Designing a minibinder for a bacterial MaoC-like domain-containing protein

The surface that the binder covers on this bacterial MaoC-like domain-containing protein consists of an exposed strand edge and the helices and loops beside it. The 79-residue minibinder lays its first strand along that edge, pairing backbone to backbone.

Target sequence: MQEGKALNPVVRHITQEKINLYAEASGDFNPIHVDESFAAKTPLGGTIAHGMLNLAYVSEMMTSAFGQSWLSGGKLRAKFKEPARPGDTLTVSSKINCIEQRDNVSYANCGFECRNQKGEMIVAGEAIVKLSSARK

Starting binder sequence: MRPPDYGEEVEIEQGPDSARLVWEDEDGENILEFDRDGDIVTVRETTPDETVVTEYDLNDPDDREAIDRGEVASNVRIR

Backbone model:
């Protein structure tokens, strides 16, 4: 891993079916996500994906890039910007901003963005991965 | 407690047997913590008003399903 390296992106298509499946799996049945009649009456004008569903795609990218290092020692800070909606295609992208060493341990700091097909920012933030100085 | 969502910021830290989520909403700071010790998973939910602690036994099918649902909701995998 080196500074400036782009990670392999993750592309996911949002549908109401996927949102409903996430609601079942997560137990989050807030009507803004699953009740189309309710959501249509709000300022949002329709259902939106769970923010945590969109963040799951970021975690997928991090797992693909860093594997166990991400799963056992990852840290992220994420800001939920624009909502993702049924019909959106989300692209999660990232690059390694820097690699730091502290107490003989290397950490990769990655900036990430999740944007829809219109270029709107859905989720953005930073992820830090504790790297091993030797392979396990 | 409700998970972090649109318009909010979340911090997540995960380890081999633990995860911690911190976010603020209009009522204040919320903290969700998972900690696994063998077959027991402890979930701690802290809001400005209270802390609720729940223990799940991974050998109990109902508890296992509840934990799997909670892990997906947090978008963080605890193994």
């Amino acid at each position: 891993m080196q500074e400036g390296k782009a990670l392999n992106p993750v592309v996911r298509h949002i549908t109401q079916e996927k949102i409903n499946l996430y609601a079942e799996a997560s137990g989050d049945f807030n009507p803004i996500h699953v009740d189309e009649s309710f959501a249509a009456k709000t300022p949002l004008g329709g259902t939106i994906a769970h923010g945590m569903l969109n963040l799951a795609y970021v975690s997928e990218m991090m797992t693909s890039a860093f594997g166990q290092s991400w799963l056992s020692g990852g840290k992220l800070r994420a800001k939920f910007k624009e909502p993702a909606r049924p019909g959106d295609t989300l692209t999660v992208s990232s690059k390694i901003n820097c690699i730091e060493q502290r107490d003989n341990v290397s950490y990769a700091n990655c900036g990430f963005e999740c944007r829809n097909q219109k270029g709107e920012m859905i989720v953005a933030g930073e992820a830090i991965v504790k790297l091993s100085s030797a392979r396990k | 407690m409700r998970p972090p969502d649109y318009g909010e910021e979340v911090e997540i830290e995960q380890g081999p047997d633990s995860a911690r989520l911190v976010w603020e909403d209009e009522d204040g700071e919320n903290i969700l913590e998972f900690d696994r010790d063998g077959d027991i998973v402890t979930v701690r939910e802290t809001t400005p008003d209270e802390t609720v602690v729940t223990e799940y036994d991974l050998n109990d099918p109902d508890d296992r399903e509840a934990i799997d649902r909670g892990e997906v909701a947090s978008n963080v995998r605890i193994r």

All structures here, and all verdicts on whether binding improves, weakens or holds, come from computation rather than measurement. Each candidate is made from and compared with the reference, meaning the best design so far, initially the starting binder. Mutations are always in the binder.

1. Q: Binder Pro3 lightly brushes target Asp28 and Met52, while Ala19 in the binder's second strand and Ile67 in its helix have no lasting target contact. What do Pro3Tyr, Ala19Val and Ile67Leu do together?

A: They are predicted to be very helpful, and all three enter the reference. Tyr3 only grazes target Met52, and Val19 and Leu67 stay off the interface. Elsewhere, binder Glu11 gains a salt bridge to target Lys75 and binder Val72 meets target Ser26, while some other contacts fade. Better packing within the binder may be responsible, but no single mutation can be credited.

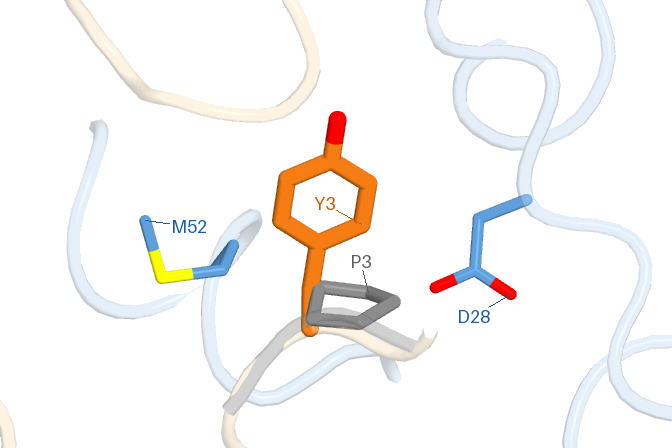
Pro3Tyr near target Asp28 and Met52, with the old side chain gray, the new one orange and target residues blue. Each close-up shows one of several predicted models, with close polar atoms joined by dashes; the text goes by what most predictions agree on, which may be fewer bonds.

2. Q: In the binder's first strand, Glu8 and Gln14 pair with the backbone of target Phe80 and Gly74, respectively. Binder loop residue Asn75 hydrogen-bonds to the backbone of target Met52 and Ala56. How does a candidate with Glu8Arg, Gln14Leu and Asn75Gly fare?

A: The combination is predicted to be very harmful and is dropped. Strand pairing survives and Leu14 rests against target Trp70, Leu71 and Gly74, but Gly75 loses the asparagine's hydrogen bonds, and binder Asp5 loses its own to target His33 and Gly51. These polar losses may outweigh the added nonpolar contact.

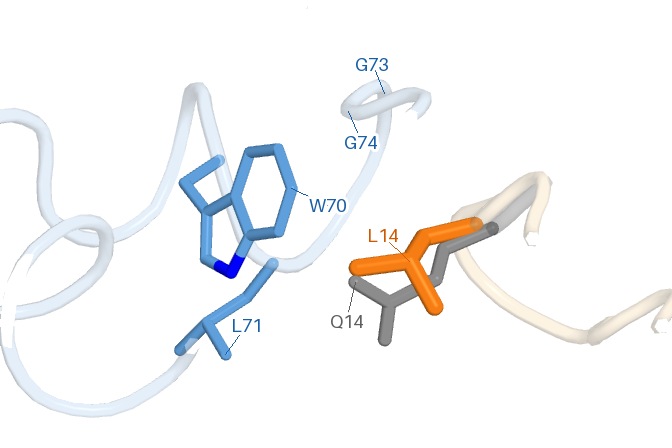
Gln14Leu with target Trp70, Leu71, Gly73 and Gly74.

3. Q: Ser74, in the binder's helix, just reaches target Met52. What is the effect of Ser74Thr?

A: It is predicted to be harmless but brings no gain, so Ser74 stays. Threonine makes the same faint contact, with a few gains and losses elsewhere. There seems to be room for its extra methyl group.

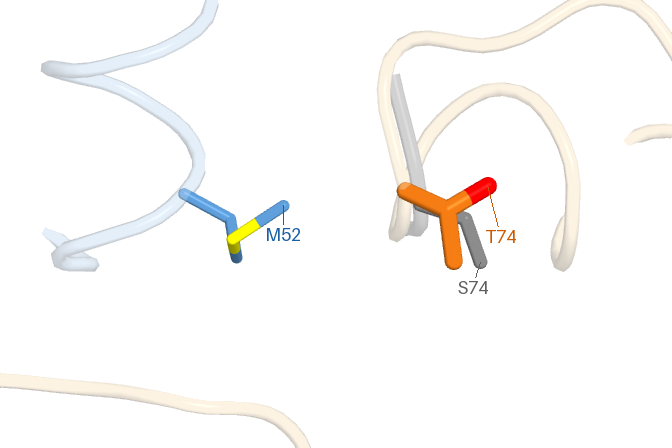
Ser74Thr beside target Met52.

4. Q: Binder Ile12 pairs with the backbone of target Leu76 and lies against that residue. Binder Gln14 pairs with target Gly74, and Gly15, in the binder loop that follows, skims target Ser72. What comes of Ile12Gly, Gln14Glu and Gly15Leu?

A: This set is predicted to be very harmful, and the reference stands. The candidate cannot be placed reliably on the target, so its contacts are unknown. Glycine at position 12 removes a hydrophobic side chain and generally favors strands less, which could loosen the pairing, though either other mutation may contribute.

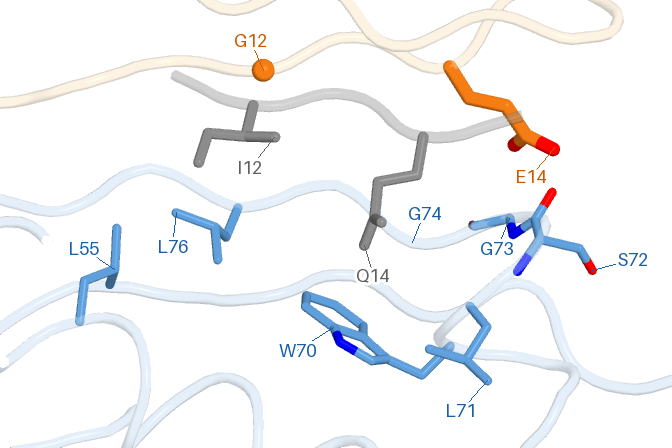
Gln14Glu and Ile12Gly, overlaid on the reference pose, with target Leu55, Trp70, Leu71, Gly74 and Leu76.

5. Q: Val41 sits in the binder's fourth strand without a persistent target contact. How does Val41Ile compare?

A: The mutation is predicted to be harmful and is not kept. Ile41 also stays off the target, while binder Glu11 shifts from target Lys75 toward Arg77. The contacts offer no clear explanation, but the larger side chain might disturb the binder's own packing.

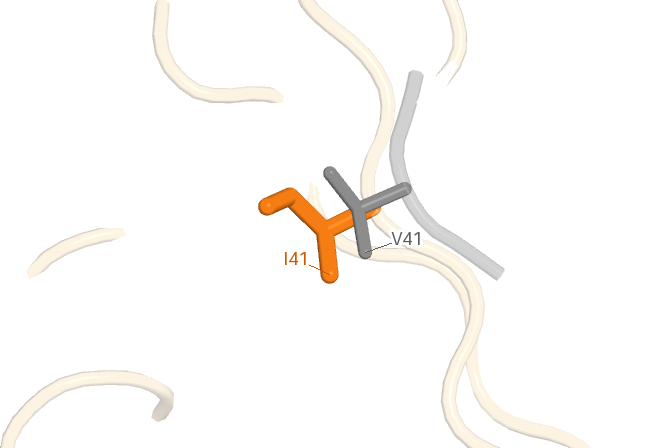
Val41Ile, with no target residue close enough to draw.

6. Q: Ala73, in the binder's helix, sits against target Ser26. What happens with Ala73Asn?

A: A harmful effect is predicted, so alanine remains. Asn73 keeps the contact and adds a hydrogen bond to the backbone of target Ser26, but binder Asn75 shifts its packing from target Met52 to Leu55, and binder Glu11 leaves target Lys75. A larger side chain may keep the helix from seating as well.

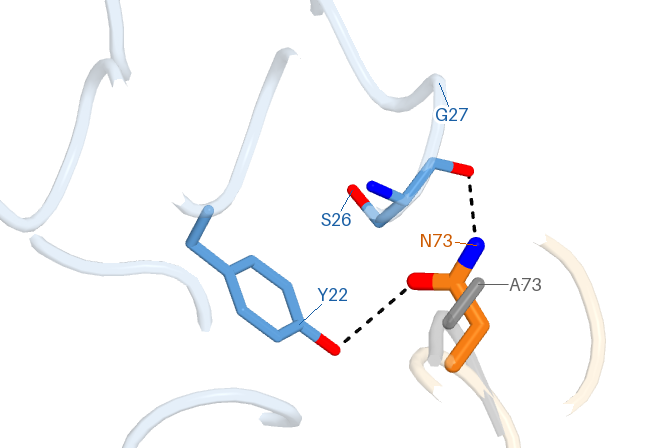
Ala73Asn with target Tyr22, Ser26 and Gly27.

7. Q: Arg69, on the same binder helix, also leans on target Ser26. What does Arg69Gln do?

A: The swap is predicted to be neutral, leaving the reference unchanged. Gln69 touches target Ser26 and Gly27, which suggests that this contact does not need a positive charge.

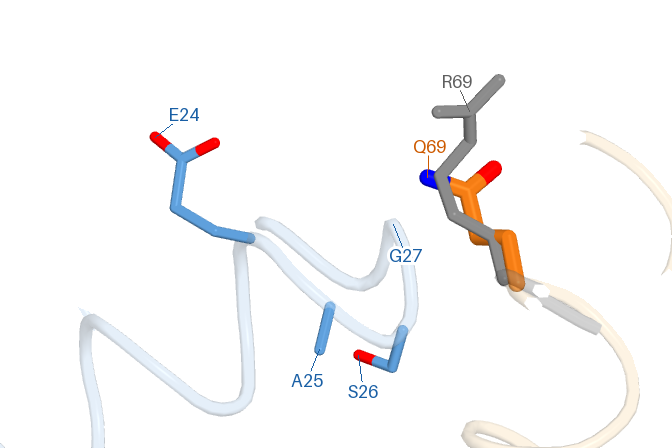
Arg69Gln with target Glu24, Ala25, Ser26 and Gly27.

8. Q: Binder loop residue Tyr6 makes glancing contacts with target Leu44, Ile48, Phe80 and Lys81. How does Tyr6Phe fare?

A: Removing the hydroxyl is predicted to be harmless, though without benefit, and Tyr6 is retained. Phe6 lightly meets target Phe80, Lys81 and Pro83. Either aromatic ring apparently serves at this loose contact.

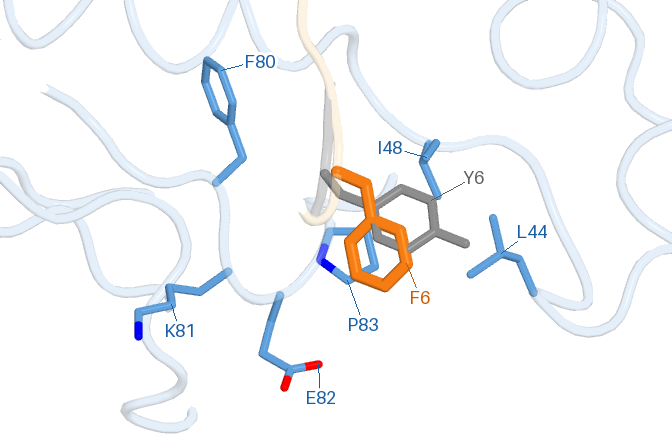
Tyr6Phe among target Leu44, Ile48, Phe80, Lys81, Glu82 and Pro83.

9. Q: Binder Ala73 offers only a methyl side chain where the helix meets target Ser26. What follows from Ala73Arg?

A: Arginine is predicted to be harmful here and is set aside. It keeps the contact with target Ser26 and forms a salt bridge to target Asp28. As with asparagine, an added polar bond brings no net benefit, so small size probably matters more at this position.

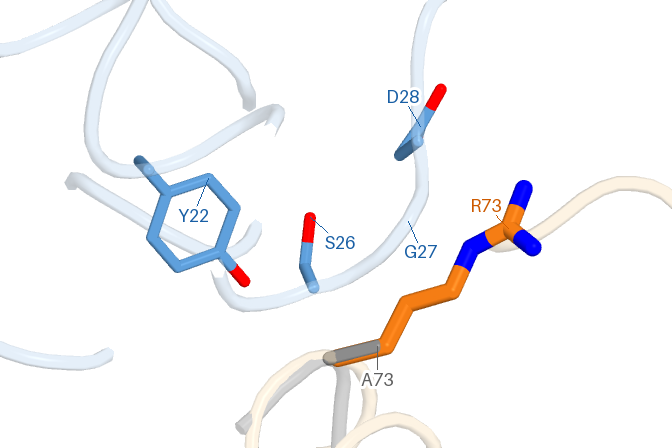
Ala73Arg with target Tyr22, Ser26, Gly27 and Asp28.

10. Q: Glu8, in the binder's first strand, hydrogen-bonds to target Phe80 through their backbones. What is the result of Glu8Val?

A: The change is predicted to be harmful, and Glu8 stays. Val8 preserves the pairing and adds packing against target Phe80, while binder Pro4 loses its contact with that residue. Valine may displace a more useful partner.

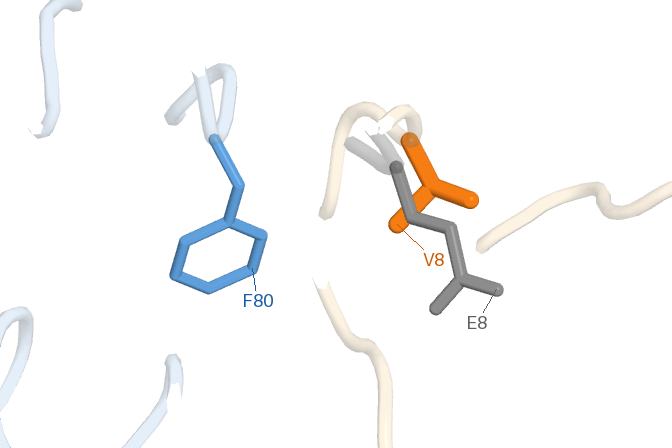
Glu8Val beside target Phe80.

11. Q: Binder Glu11, midway along the paired strand, forms salt bridges with target Lys75 and Arg77. What does reversing its charge with Glu11Arg do?

A: The reversal is predicted to be harmless, with no advantage to carry forward. Arg11 lies against target Arg77, and the salt bridges are gone. They may contribute little, as is common for charge pairs exposed to water.

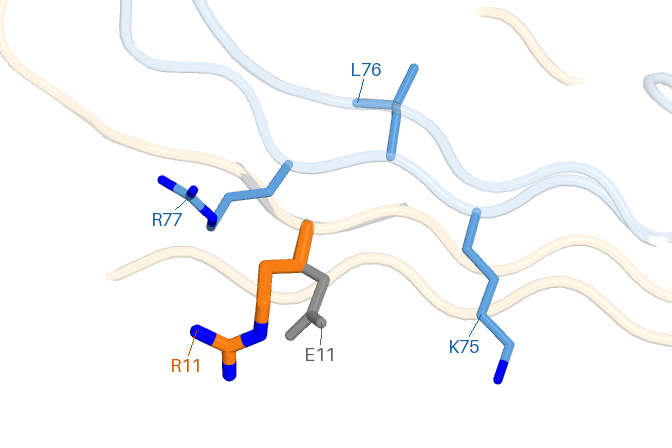
Glu11Arg with target Lys75, Leu76 and Arg77.

12. Q: Binder Ser74 has only marginal contact with target Met52. How does Ser74Trp turn out?

A: Tryptophan is predicted to be harmful and is not adopted. It reaches target Leu55 and Ser59, but binder Arg69 leaves target Ser26, and binder Val72 and Asn75 lose hydrogen bonds to target Tyr22 and Met52, respectively. Since threonine is tolerated, the likely problem is a bulky ring pushing the helix out of place.

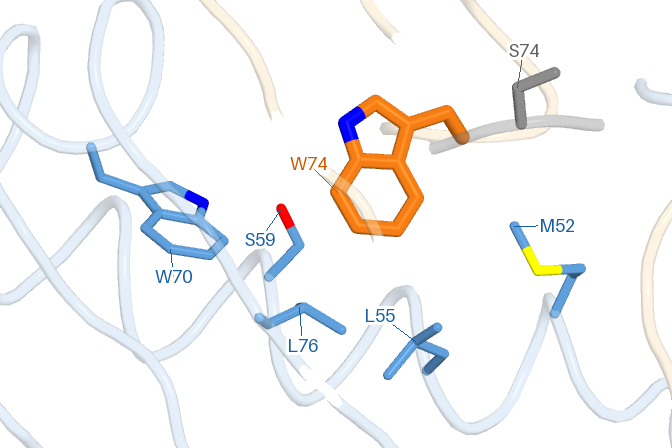
Ser74Trp with target Met52, Leu55, Ser59, Trp70 and Leu76.

13. Q: Binder loop residue Pro4 nestles against target Met52 and Phe80. Binder Val10 pairs with target Ala78 and also touches Phe80, while binder Glu11 bridges to target Lys75 and Arg77. What do Pro4Met, Val10Leu and Glu11Ser do?

A: Together they are predicted to be very harmful, and none is kept. The binder shifts on the target. Leu10 retains its contacts and adds target Met52, but Met4 finds no stable partner, Ser11 makes only faint contact, and binder Asp5 loses its hydrogen bonds. Losing the rigid proline may unsettle this loop, although that mutation is not tested alone.

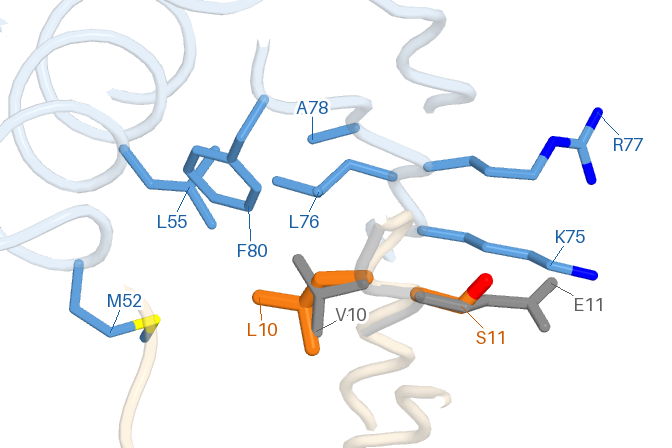
Val10Leu and Glu11Ser with target Met52, Leu55, Lys75, Leu76, Arg77, Ala78 and Phe80.

14. Q: Binder Pro4 contacts target Met52 and Phe80, and its neighbor Asp5 hydrogen-bonds to target His33 and the backbone of target Gly51. Binder Gly15 grazes target Ser72. What is the effect of Pro4Val, Asp5Gly and Gly15Ala?

A: A very harmful effect is predicted, so the reference holds. Val4 touches target Phe80 but not Met52, Gly5 lacks the aspartate's hydrogen bonds, and Ala15 still only grazes target Ser72. A more flexible loop without its polar anchor is a plausible cause, but the mutations' separate effects are unknown.

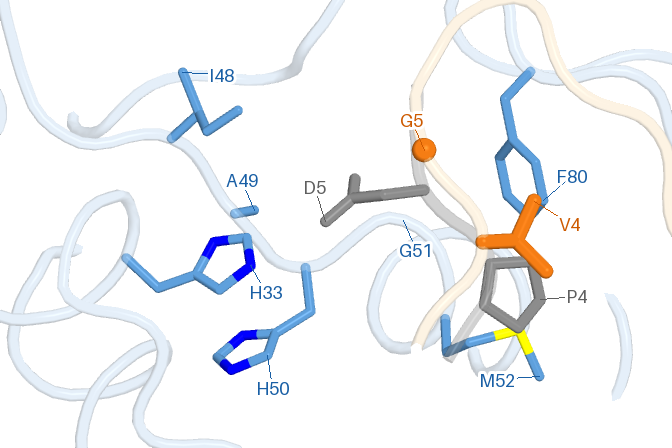
Pro4Val and Asp5Gly with target His33, Ile48 through Met52, and Phe80.

15. Q: Gly70 lies in the binder's helix and makes no sustained contact with the target. What happens with Gly70Tyr?

A: The mutation is predicted to be helpful, and this candidate becomes the reference. Tyr70 has no lasting target contact either, so the contacts do not explain the gain. Replacing a flexible glycine may steady the helix, whose neighboring residues do meet the target.

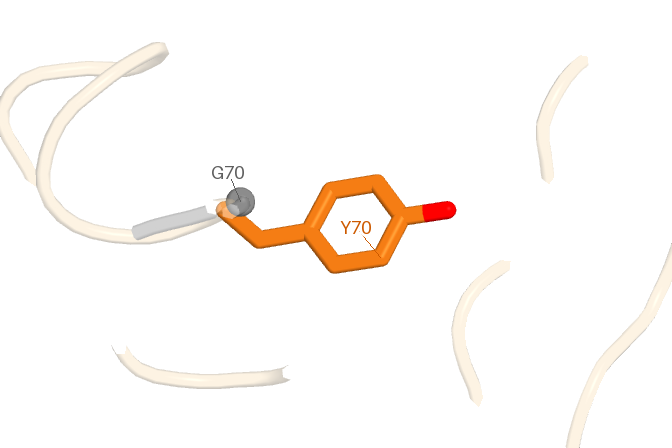
Gly70Tyr, with no target residue near enough to show.

16. Q: Binder Glu8 pairs with target Phe80. Binder Gln14 now pairs with target Gly73 and Gly74, touches target Leu71 and hydrogen-bonds to the backbone of target Trp70. Binder Asn75 bonds to the backbone of target Met52 and Ala56. How do Glu8Asp, Gln14Leu and Asn75Gly fare?

A: They are predicted to be harmful and are discarded. Asp8 and Leu14 maintain the strand pairing, and Leu14 lies against target Trp70 without the glutamine's hydrogen bond. Gly75 merely brushes target Ser59. Lost side-chain bonds to the target backbone probably matter, though Asp8 may share the blame.

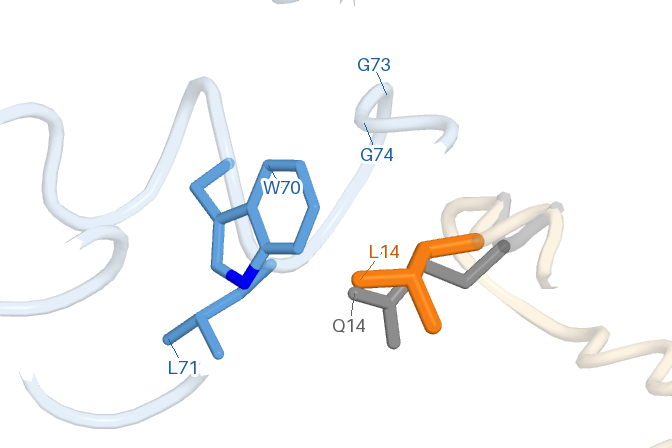
Gln14Leu alongside target Trp70, Leu71, Gly73 and Gly74.

17. Q: Binder Gln14 bonds to target Trp70, Gly73 and Gly74, binder Arg69 rests on target Ser26, and binder Asn75 bonds to target Met52 and Ala56. What comes of Gln14Phe, Arg69Ala and Asn75Gly?

A: This trio is predicted to be very harmful and is left out. Phe14 keeps the strand pairing and touches target Trp70 without a hydrogen bond, while Ala69 and Gly75 hardly reach the target. Binder Glu11 also loses its salt bridge to target Lys75. Nonpolar contact again seems unable to make up for lost polar bonds, though no mutation is isolated.

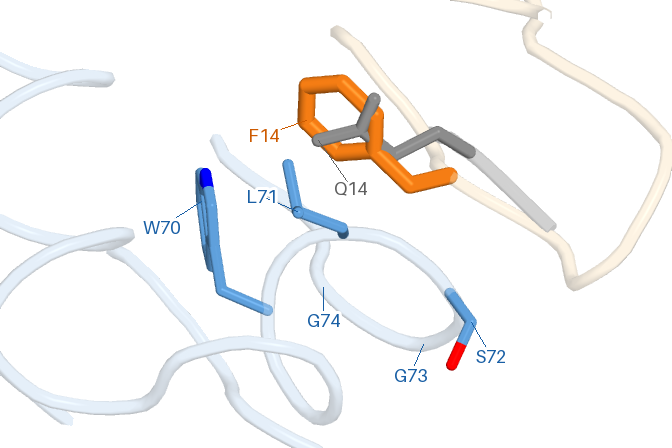
Gln14Phe with target Trp70, Leu71, Ser72, Gly73 and Gly74.

The best design overall is candidate 15, which carries Pro3Tyr, Ala19Val, Ile67Leu and Gly70Tyr and is predicted to bind far better than the starting binder, with a confidently modelled interface.

Final binder sequence: MRYPDYGEEVEIEQGPDSVRLVWEDEDGENILEFDRDGDIVTVRETTPDETVVTEYDLNDPDDREALDRYEVASNVRIR

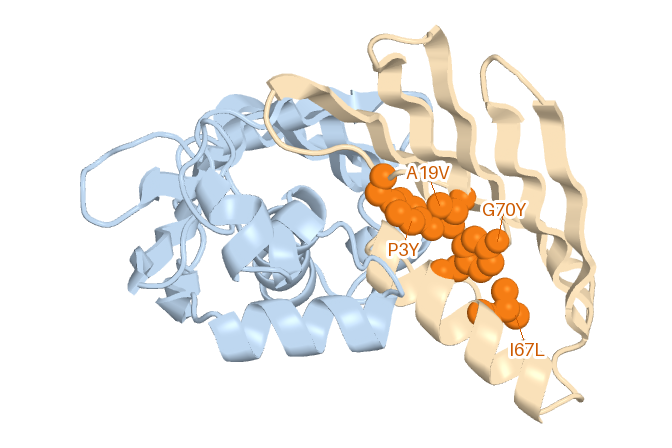
The whole final complex, with the target pale blue, the binder pale orange and side chains that differ from the start as orange spheres.

The predictions favor a binder whose residues 7 to 14 pair with the target backbone from Gly73 to Phe80, with hydrophobic binder Val10 and Ile12 against target Phe80 and Leu76. Around this strand, they favor a compact, rigid Pro4 against target Met52 and Phe80, along with polar binder side chains that hydrogen-bond: Asp5 to target His33 and Gly51, Gln14 to target Trp70, and Asn75 to target Met52 and Ala56. Support for these side chains comes from combined mutations, so their individual importance is uncertain.

Where the binder's helix meets target Tyr22 to Ser26, binder Val72 supplies packing, and the predictions prefer alanine at 73 and a small residue at 74. They tolerate phenylalanine at binder position 6, arginine at 11 and glutamine at 69. They disfavor bulk at 73 or 74, valine at 8, isoleucine at 41, and combinations that replace anchoring side chains with glycine. The predicted gains come from residues with little or no target contact, which suggests preserving the interface while improving the fold that supports it.